Designing a nanobody against an anti-sigma B factor antagonist

The target is the anti-sigma B factor antagonist of Quadrisphaera sp. DSM 44207.

Target sequence: MQSHRVGDRTVLRVTGELDVATAPHLDAAAHDALSTGCPLVVDLSTCTFLDSTGARAVGLVARAGARAGAAVALVCPPSARIPRRVVDHVGLAVVVPVVDTLDEALRA

Starting nanobody, numbered sequentially rather than by an antibody scheme: QVQLQESGGGLVQAGGSLRLSCAASGNSEFLYVMGWYRQAPGKEREFVAAIDTNGRTAYADSVKGRFTISRDNAKNTVYLQMNSLKPEDTAVYYCASDFGRYWGQGTQVTVSS

A model of the two together, with the target as the first chain:
Amino acid sequence: MQSHRVGDRTVLRVTGELDVATAPHLDAAAHDALSTGCPLVVDLSTCTFLDSTGARAVGLVARAGARAGAAVALVCPPSARIPRRVVDHVGLAVVVPVVDTLDEALRA
Amino acid sequence: QVQLQESGGGLVQAGGSLRLSCAASGNSEFLYVMGWYRQAPGKEREFVAAIDTNGRTAYADSVKGRFTISRDNAKNTVYLQMNSLKPEDTAVYYCASDFGRYWGQGTQVTVSS
């Protein structure tokens, strides 16, 4: 998982799996990013696997953003088929905007 | 922990309506998001609708405009109002909390043509 800044936003890009073993890394990175008050993007475009534990971790990041007054968005393109299916299946859109591209998240 | 109990399922003719209820008890930390999922025979379980404690909702495209999710936070109860039912809505409907961490036993909904 990689963290970098694009403009006033922090982008957390998940590569590989997001599951019980890796969700703590997302939690830690999101906590650090939200401490600055900057908007946050979680980018699943290079994520190859997502399960319900990983999806819940994204939901909790969105909740943390709302509590901190910082916007959170989720990038999950249709080409990331396994993660996109899980994102849709668990209804993550109820707590976080889901967009197809990083450009869309940055314009929001 | 969390316990979820569904009720309100049954047999209804196409075009009819049905209202499902899900009573929840337990640690409210895990009741922030509650929702409905369904599983038809031979198919994978699919998302139907979800609602958070602030009343924000999301729906599967197949049910938008026909189903309405609501919640009564004082009773820890979530409802699914299903209108304009179709035979393809036939499934076991499950209440879930915390993005599928906790599940109810399911209630059968059968829509006859």

Every structure and every effect on binding described here is a computed prediction, not a measurement.

1. The binder takes I51V in CDR2 and R101T in CDR3. The starting design, which serves as the reference, has no reliable placement on the target, so neither old residue has assignable contacts. Does the variant lose or gain predicted affinity? Result: It loses affinity in the prediction, and both changes are dropped. Its placement is also uncertain, leaving no contacts to explain the loss.

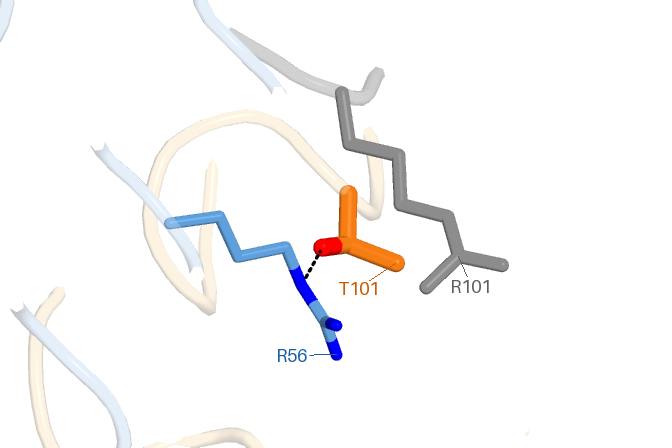
R101T is shown with target R56, with the old side chain gray, the new one orange and the target's residues blue. Throughout, dashed lines are the polar contacts of just the one model drawn; only those that persist from model to model count as bonds in the text.

2. D52Y replaces a small acidic CDR2 residue, also without assignable contacts, with a large aromatic one. Is it correct to expect this variant to outperform the reference? Result: No, it is predicted to underperform, so D52 stays. The binder still finds no convincing position, and the cause remains open.

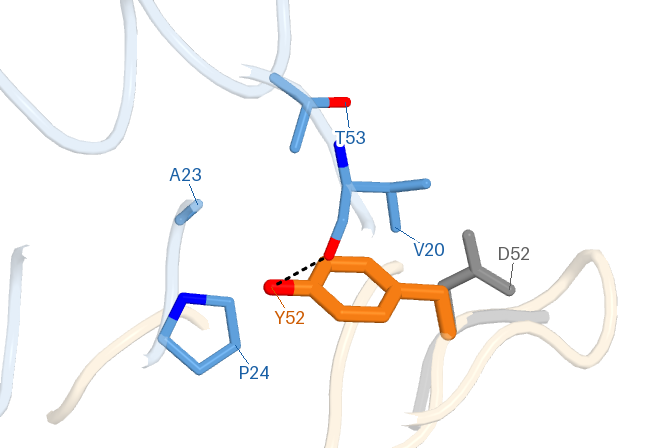
D52Y is shown with target V20, A23, P24 and T53, with the old binder laid onto the new pose.

3. Y32I in CDR1 and R101Q in CDR3 alter two residues with no established target partners. In which direction do they shift affinity? Result: Upward; predicted affinity rises, and the variant becomes the reference. A defined interface appears, with binder I32 resting against target G59, L60 and R63. Binder Q101 hydrogen-bonds to target S52 and T53 and lies against T53 and R56. Isoleucine may fit the space that G59 leaves on the helix surface, while glutamine avoids placing a positive charge beside target R56. Neither change can be credited alone.

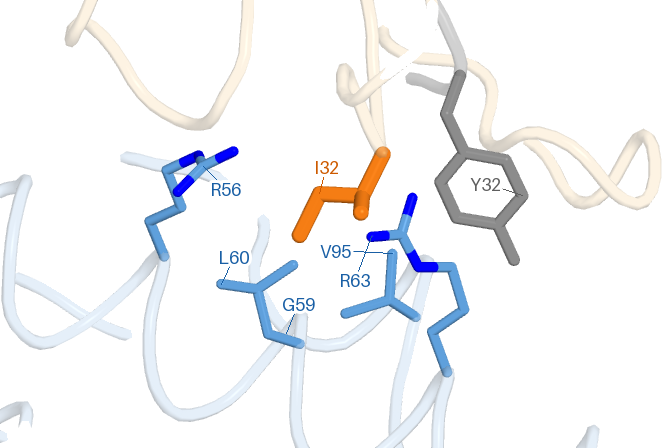
Y32I is shown with target R56, G59, L60, R63 and V95.

4. L31I changes a CDR1 residue that grazes target R63, and G100D changes a CDR3 residue that just reaches target S52. Will they let the binder engage more strongly? Result: No, less strongly, as modelled, and the pair is discarded. The binder loses its defined placement. Aspartate may crowd the target or restrict a loop shape that glycine allows, but this step does not separate the two changes.

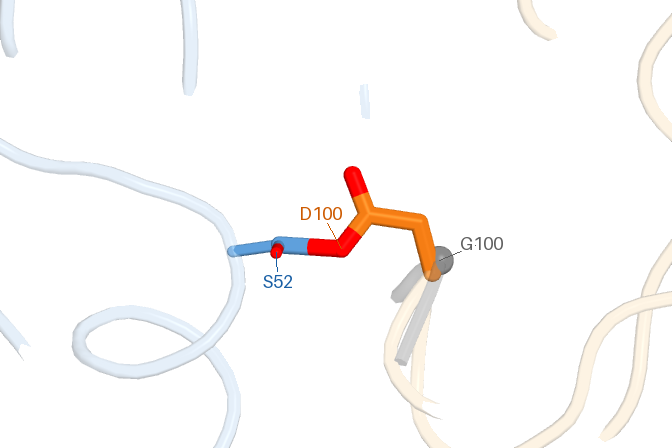
G100D is shown with target S52.

5. S28I in CDR1 comes with D52T and N54G in CDR2. Binder D52 lies against target V95, while S28 and N54 make no consistent contact. Do these changes leave binding intact? Result: Yes, and they are predicted to improve it, so all three carry forward. T52 now meets target V94, I28 and G54 have no steady partners, and the binder's own R56 loses its packing and backbone hydrogen bond with target V95. Neutral threonine plausibly suits these nonpolar valines better than aspartate, which is costly to shield from water, though its share of the gain is unknown.

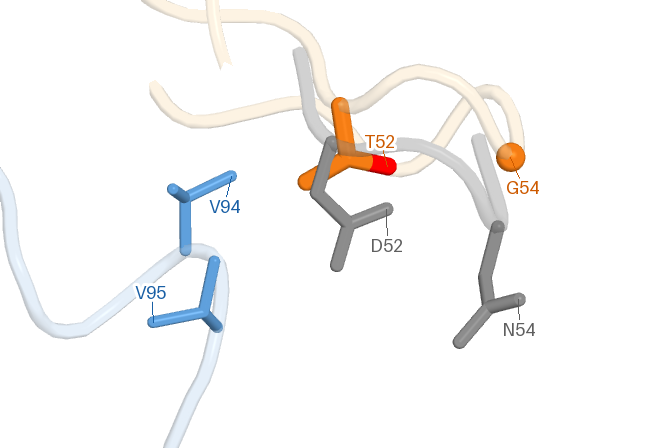
D52T and N54G are shown with target V94 and V95.

6. D98G and G100S both fall in CDR3, where D98 lies against target R56 and forms a salt bridge with it, and G100 brushes target S52. Would the variant bind less well than the reference? Result: Yes, far less well by prediction, and the reference stands. No reliable binding arrangement remains. Losing the charge pair is a likely cause, although adding a side chain at position 100 could also contribute.

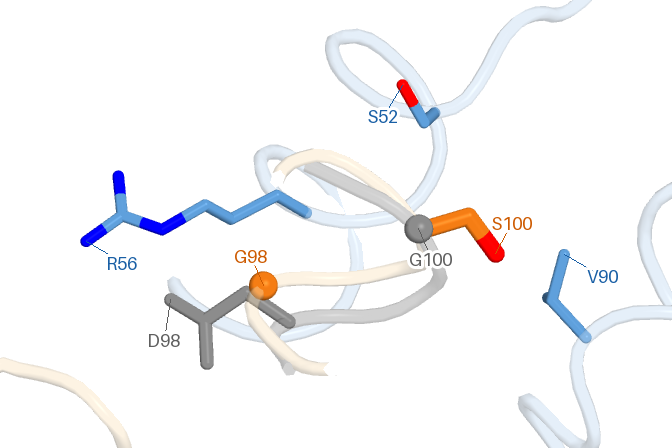
D98G and G100S are shown with target S52, R56 and V90, with the variant laid onto the earlier design's pose.

7. I32E replaces the CDR1 residue lying on target G59 and R63, and A58W enlarges a CDR2 residue touching target V94. Is affinity lost or gained? Result: Predicted affinity falls sharply, and neither change is kept. The binder can no longer be placed with confidence. Glutamate might seem a good partner for target R63, but it probably sacrifices nonpolar packing over G59. Tryptophan may also be too bulky beside target V94.

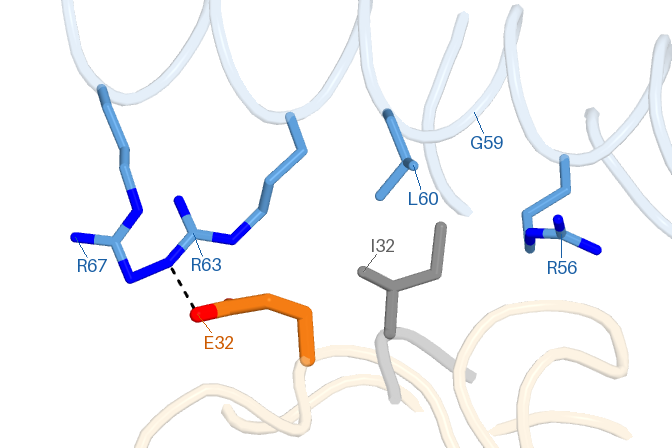
I32E is shown with target R56, G59, L60, R63 and R67.

8. T52G removes a CDR2 side chain that meets target V94, while G100R puts a long, charged one where CDR3 skims target S52. Is it fair to say that this variant outperforms the reference? Result: No, it is computed to underperform by a wide margin and is set aside. It has no dependable position on the target. Lost packing against target V94 could be responsible, as could crowding or charge repulsion from an arginine in the loop facing target R56.

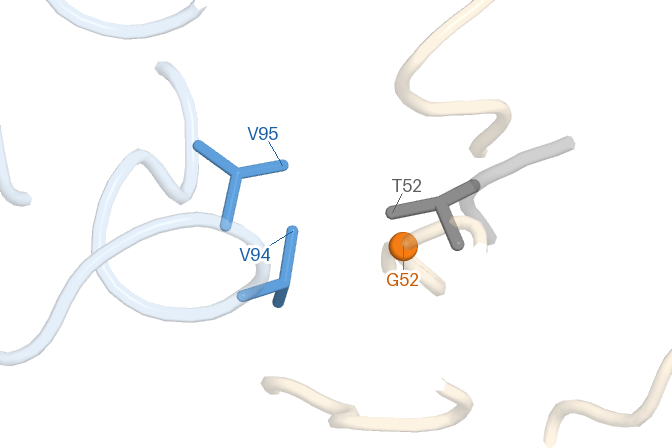
T52G is shown with target V94 and V95.

9. Q101R restores the original CDR3 arginine. Binder Q101 hydrogen-bonds to target S52, including its backbone, and to T53, and it leans on target R56. Which way does affinity move? Result: Downward; predicted affinity drops, so Q101 stays. R101 still touches target R56, but the hydrogen bonds vanish and two positive charges sit close together. Because the change comes alone, it supports the inference that this site prefers a neutral hydrogen-bonding group to a positive one.

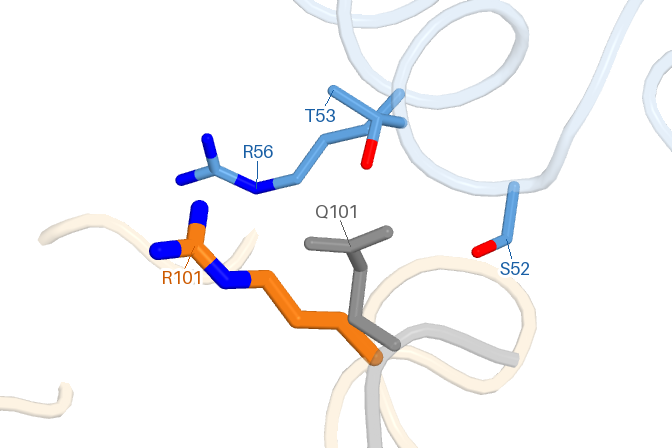
Q101R is shown with target S52, T53 and R56.

10. T52V in CDR2 accompanies F99S in CDR3. Binder T52 touches target V94, and F99 nestles among target A55, R56, V90, L92 and V95. Will the binder engage more strongly? Result: No, it is expected to engage far less strongly, and the reference is retained. The modelled complex becomes unreliable. Valine is close to threonine in shape, so the likelier cause is the exchange of a large ring for a small polar group in a mostly hydrophobic patch, though the two effects are not separated.

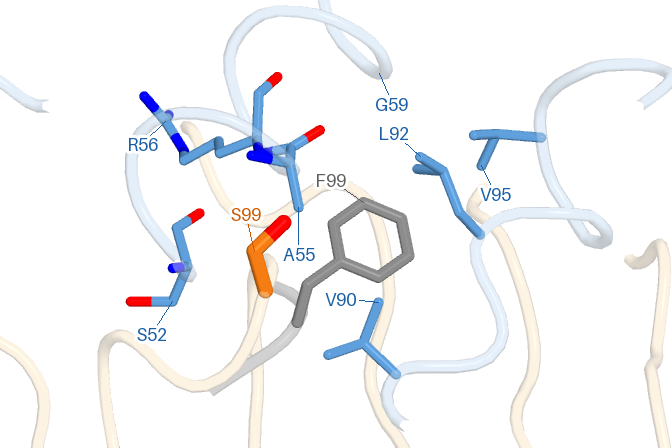
F99S is shown with target S52, A55, R56, G59, V90, L92 and V95, with the variant laid onto the earlier design's pose.

11. F30S alters a CDR1 residue whose backbone hydrogen-bonds to target R56, and A58D alters a CDR2 residue resting on target V94. Does binding survive? Result: Yes, and predicted binding improves, making this the reference. S30 keeps the hydrogen bond, which needs no particular side chain, and D58 still rests on target V94. These unchanged contacts do not explain the gain.

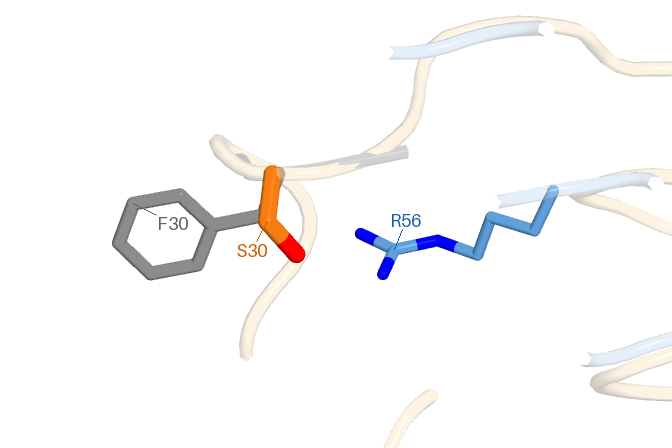
F30S is shown with target R56.

12. L31I now comes alone, at the CDR1 position where leucine makes only glancing contact with target R63. Would this variant bind less well than the reference? Result: No, it is predicted to bind far better, and the change is kept. I31 has no persistent target contact, so the benefit may be indirect, perhaps through the branched side chain shaping the loop between binder S30 and I32. This points toward G100D as the problem in step 4, although the surrounding sequence has since changed.

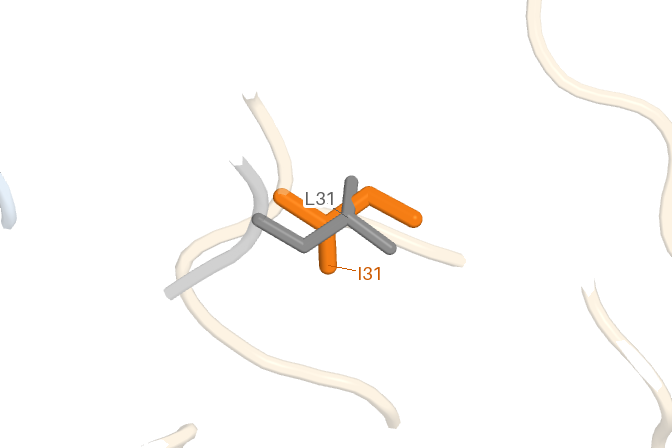
L31I is shown with no target residue close enough to be drawn.

13. V33W, D58S and F99W span all three CDRs. Binder V33 grazes target V94, D58 lies against it, and F99 contacts target A55, R56, V90, G91, L92, V94 and V95. Does the variant lose or gain affinity? Result: It suffers a large predicted loss, and all three changes are dropped. No trustworthy placement emerges. Either tryptophan could overfill a space that already fits a smaller residue, and the effect of D58S cannot be distinguished.

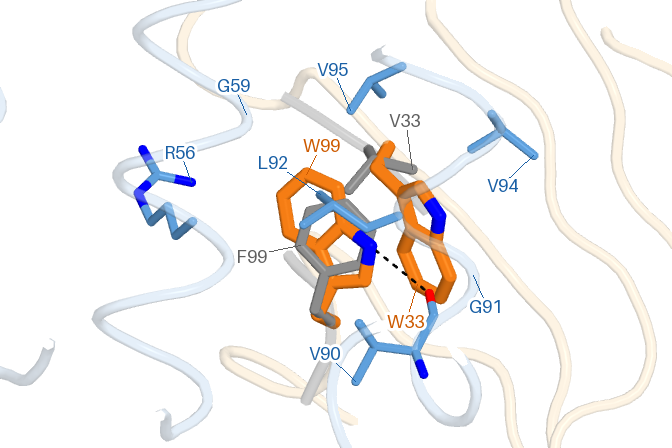
F99W and V33W are shown with target R56, G59, V90, G91, L92, V94 and V95.

14. S30E and V33Y in CDR1 join Q101F in CDR3. The backbone of binder S30 hydrogen-bonds to target R56, V33 just reaches target V94, and Q101 hydrogen-bonds to target S52 and T53 while touching R56. Is it correct to expect better binding than the reference? Result: No, modelled binding is far weaker, and the reference holds. The variant's position is unresolved. Phenylalanine cannot supply glutamine's side-chain hydrogen bonds, and tyrosine may crowd position 33, but any of the three changes could contribute.

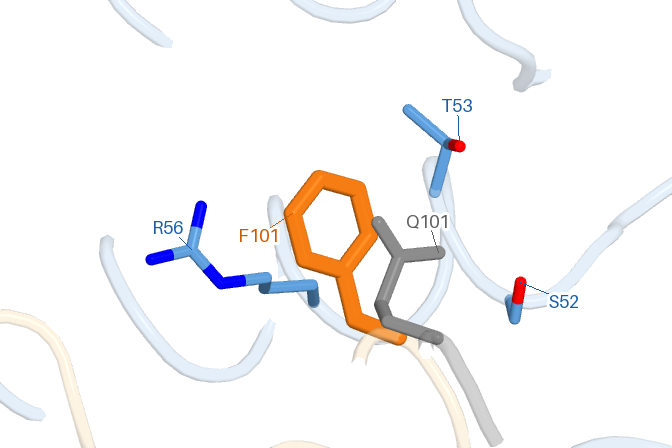
Q101F is shown with target S52, T53 and R56.

15. I32Y and Q101R restore two starting residues. Binder I32 covers target G59, L60 and R63, while Q101 engages target S52, T53 and R56. In which direction does affinity shift? Result: Steeply downward in the prediction, so I32 and Q101 remain. Y32 touches target R63 and V95 but not G59 or L60, and R101 keeps only its packing against target R56. Elsewhere, binder D98 loses its salt bridge and packing with target R56, and the backbone hydrogen bond from binder S30 moves from target R56 to R63. Together the larger residues seem to displace the binder, disturbing contacts beyond their own.

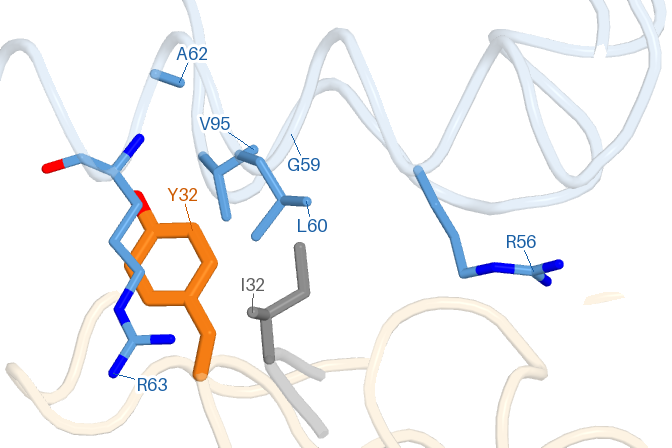
I32Y is shown with target R56, G59, L60, A62, R63 and V95.

16. I32H puts a polar ring where CDR1 meets target G59, L60 and R63, and A50L enlarges a CDR2 residue sitting against target V94. Will these changes strengthen engagement? Result: No, predicted engagement is much weaker, and neither is adopted. The binder lacks a clear position on the target. Histidine may fit the helix surface less well than isoleucine, leucine may lack room beside target V94, or both.

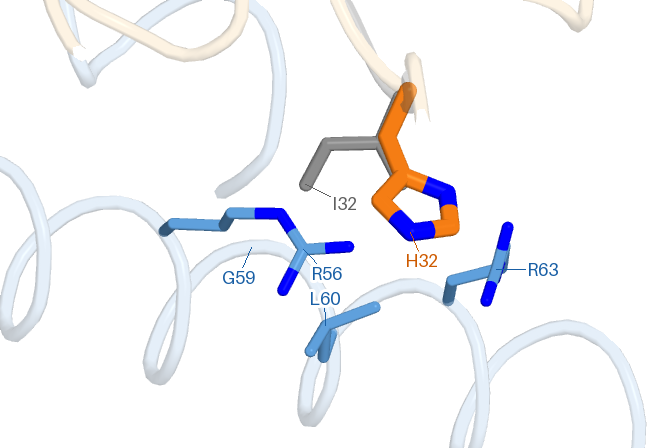
I32H is shown with target R56, G59, L60 and R63, with the variant laid onto the earlier design's pose.

The best design overall comes from step 12 and carries S28I, F30S, L31I, Y32I, D52T, N54G, A58D and R101Q. Its interface is modelled with confidence, and it is predicted to bind far better than the start.

Final sequence: QVQLQESGGGLVQAGGSLRLSCAASGNIESIIVMGWYRQAPGKEREFVAAITTGGRTDYADSVKGRFTISRDNAKNTVYLQMNSLKPEDTAVYYCASDFGQYWGQGTQVTVSS

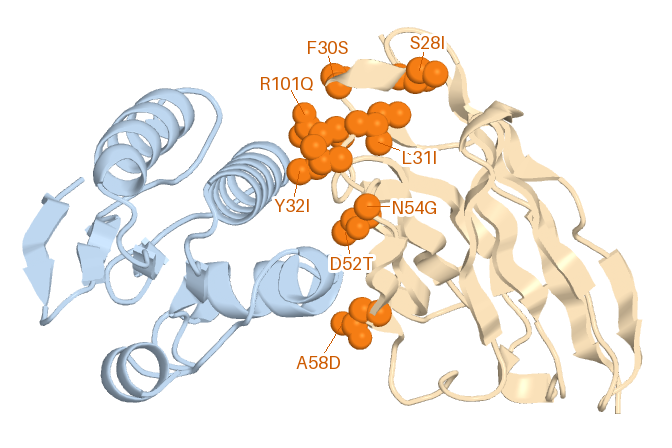
The whole final complex is shown with the target pale blue, the binder pale orange and the side chains that differ from the start as orange spheres.

The predictions favor a binder that covers two mostly helical stretches of the target, S52 to R63 and V90 to V95. Binder F99 bridges them, and variants carrying serine or tryptophan there fare poorly, though always alongside other changes.

On the first stretch, the favored binder residues are a branched, nonpolar I32 over target G59, L60 and R63, an acidic D98 paired with target R56, and a neutral Q101 hydrogen-bonding to target S52 and T53. Binder position 30 contributes through its backbone, and isoleucine is preferred to leucine at 31 despite having no steady contact.

On the second stretch, the binder's framework aromatics Y37 and F47 lie against target V90, with Y37 hydrogen-bonding to its backbone and F47 also reaching target G91. Binder A50, T52, R56 and D58 gather around target V94.

The clearest thing to avoid is arginine at binder position 101, beside target R56. With less certainty, because the changes come in groups, the predictions also disfavor rings or a negative charge at 32, added bulk at 33 or 50, removal of the side chain at 52 or 98, and replacement of G100.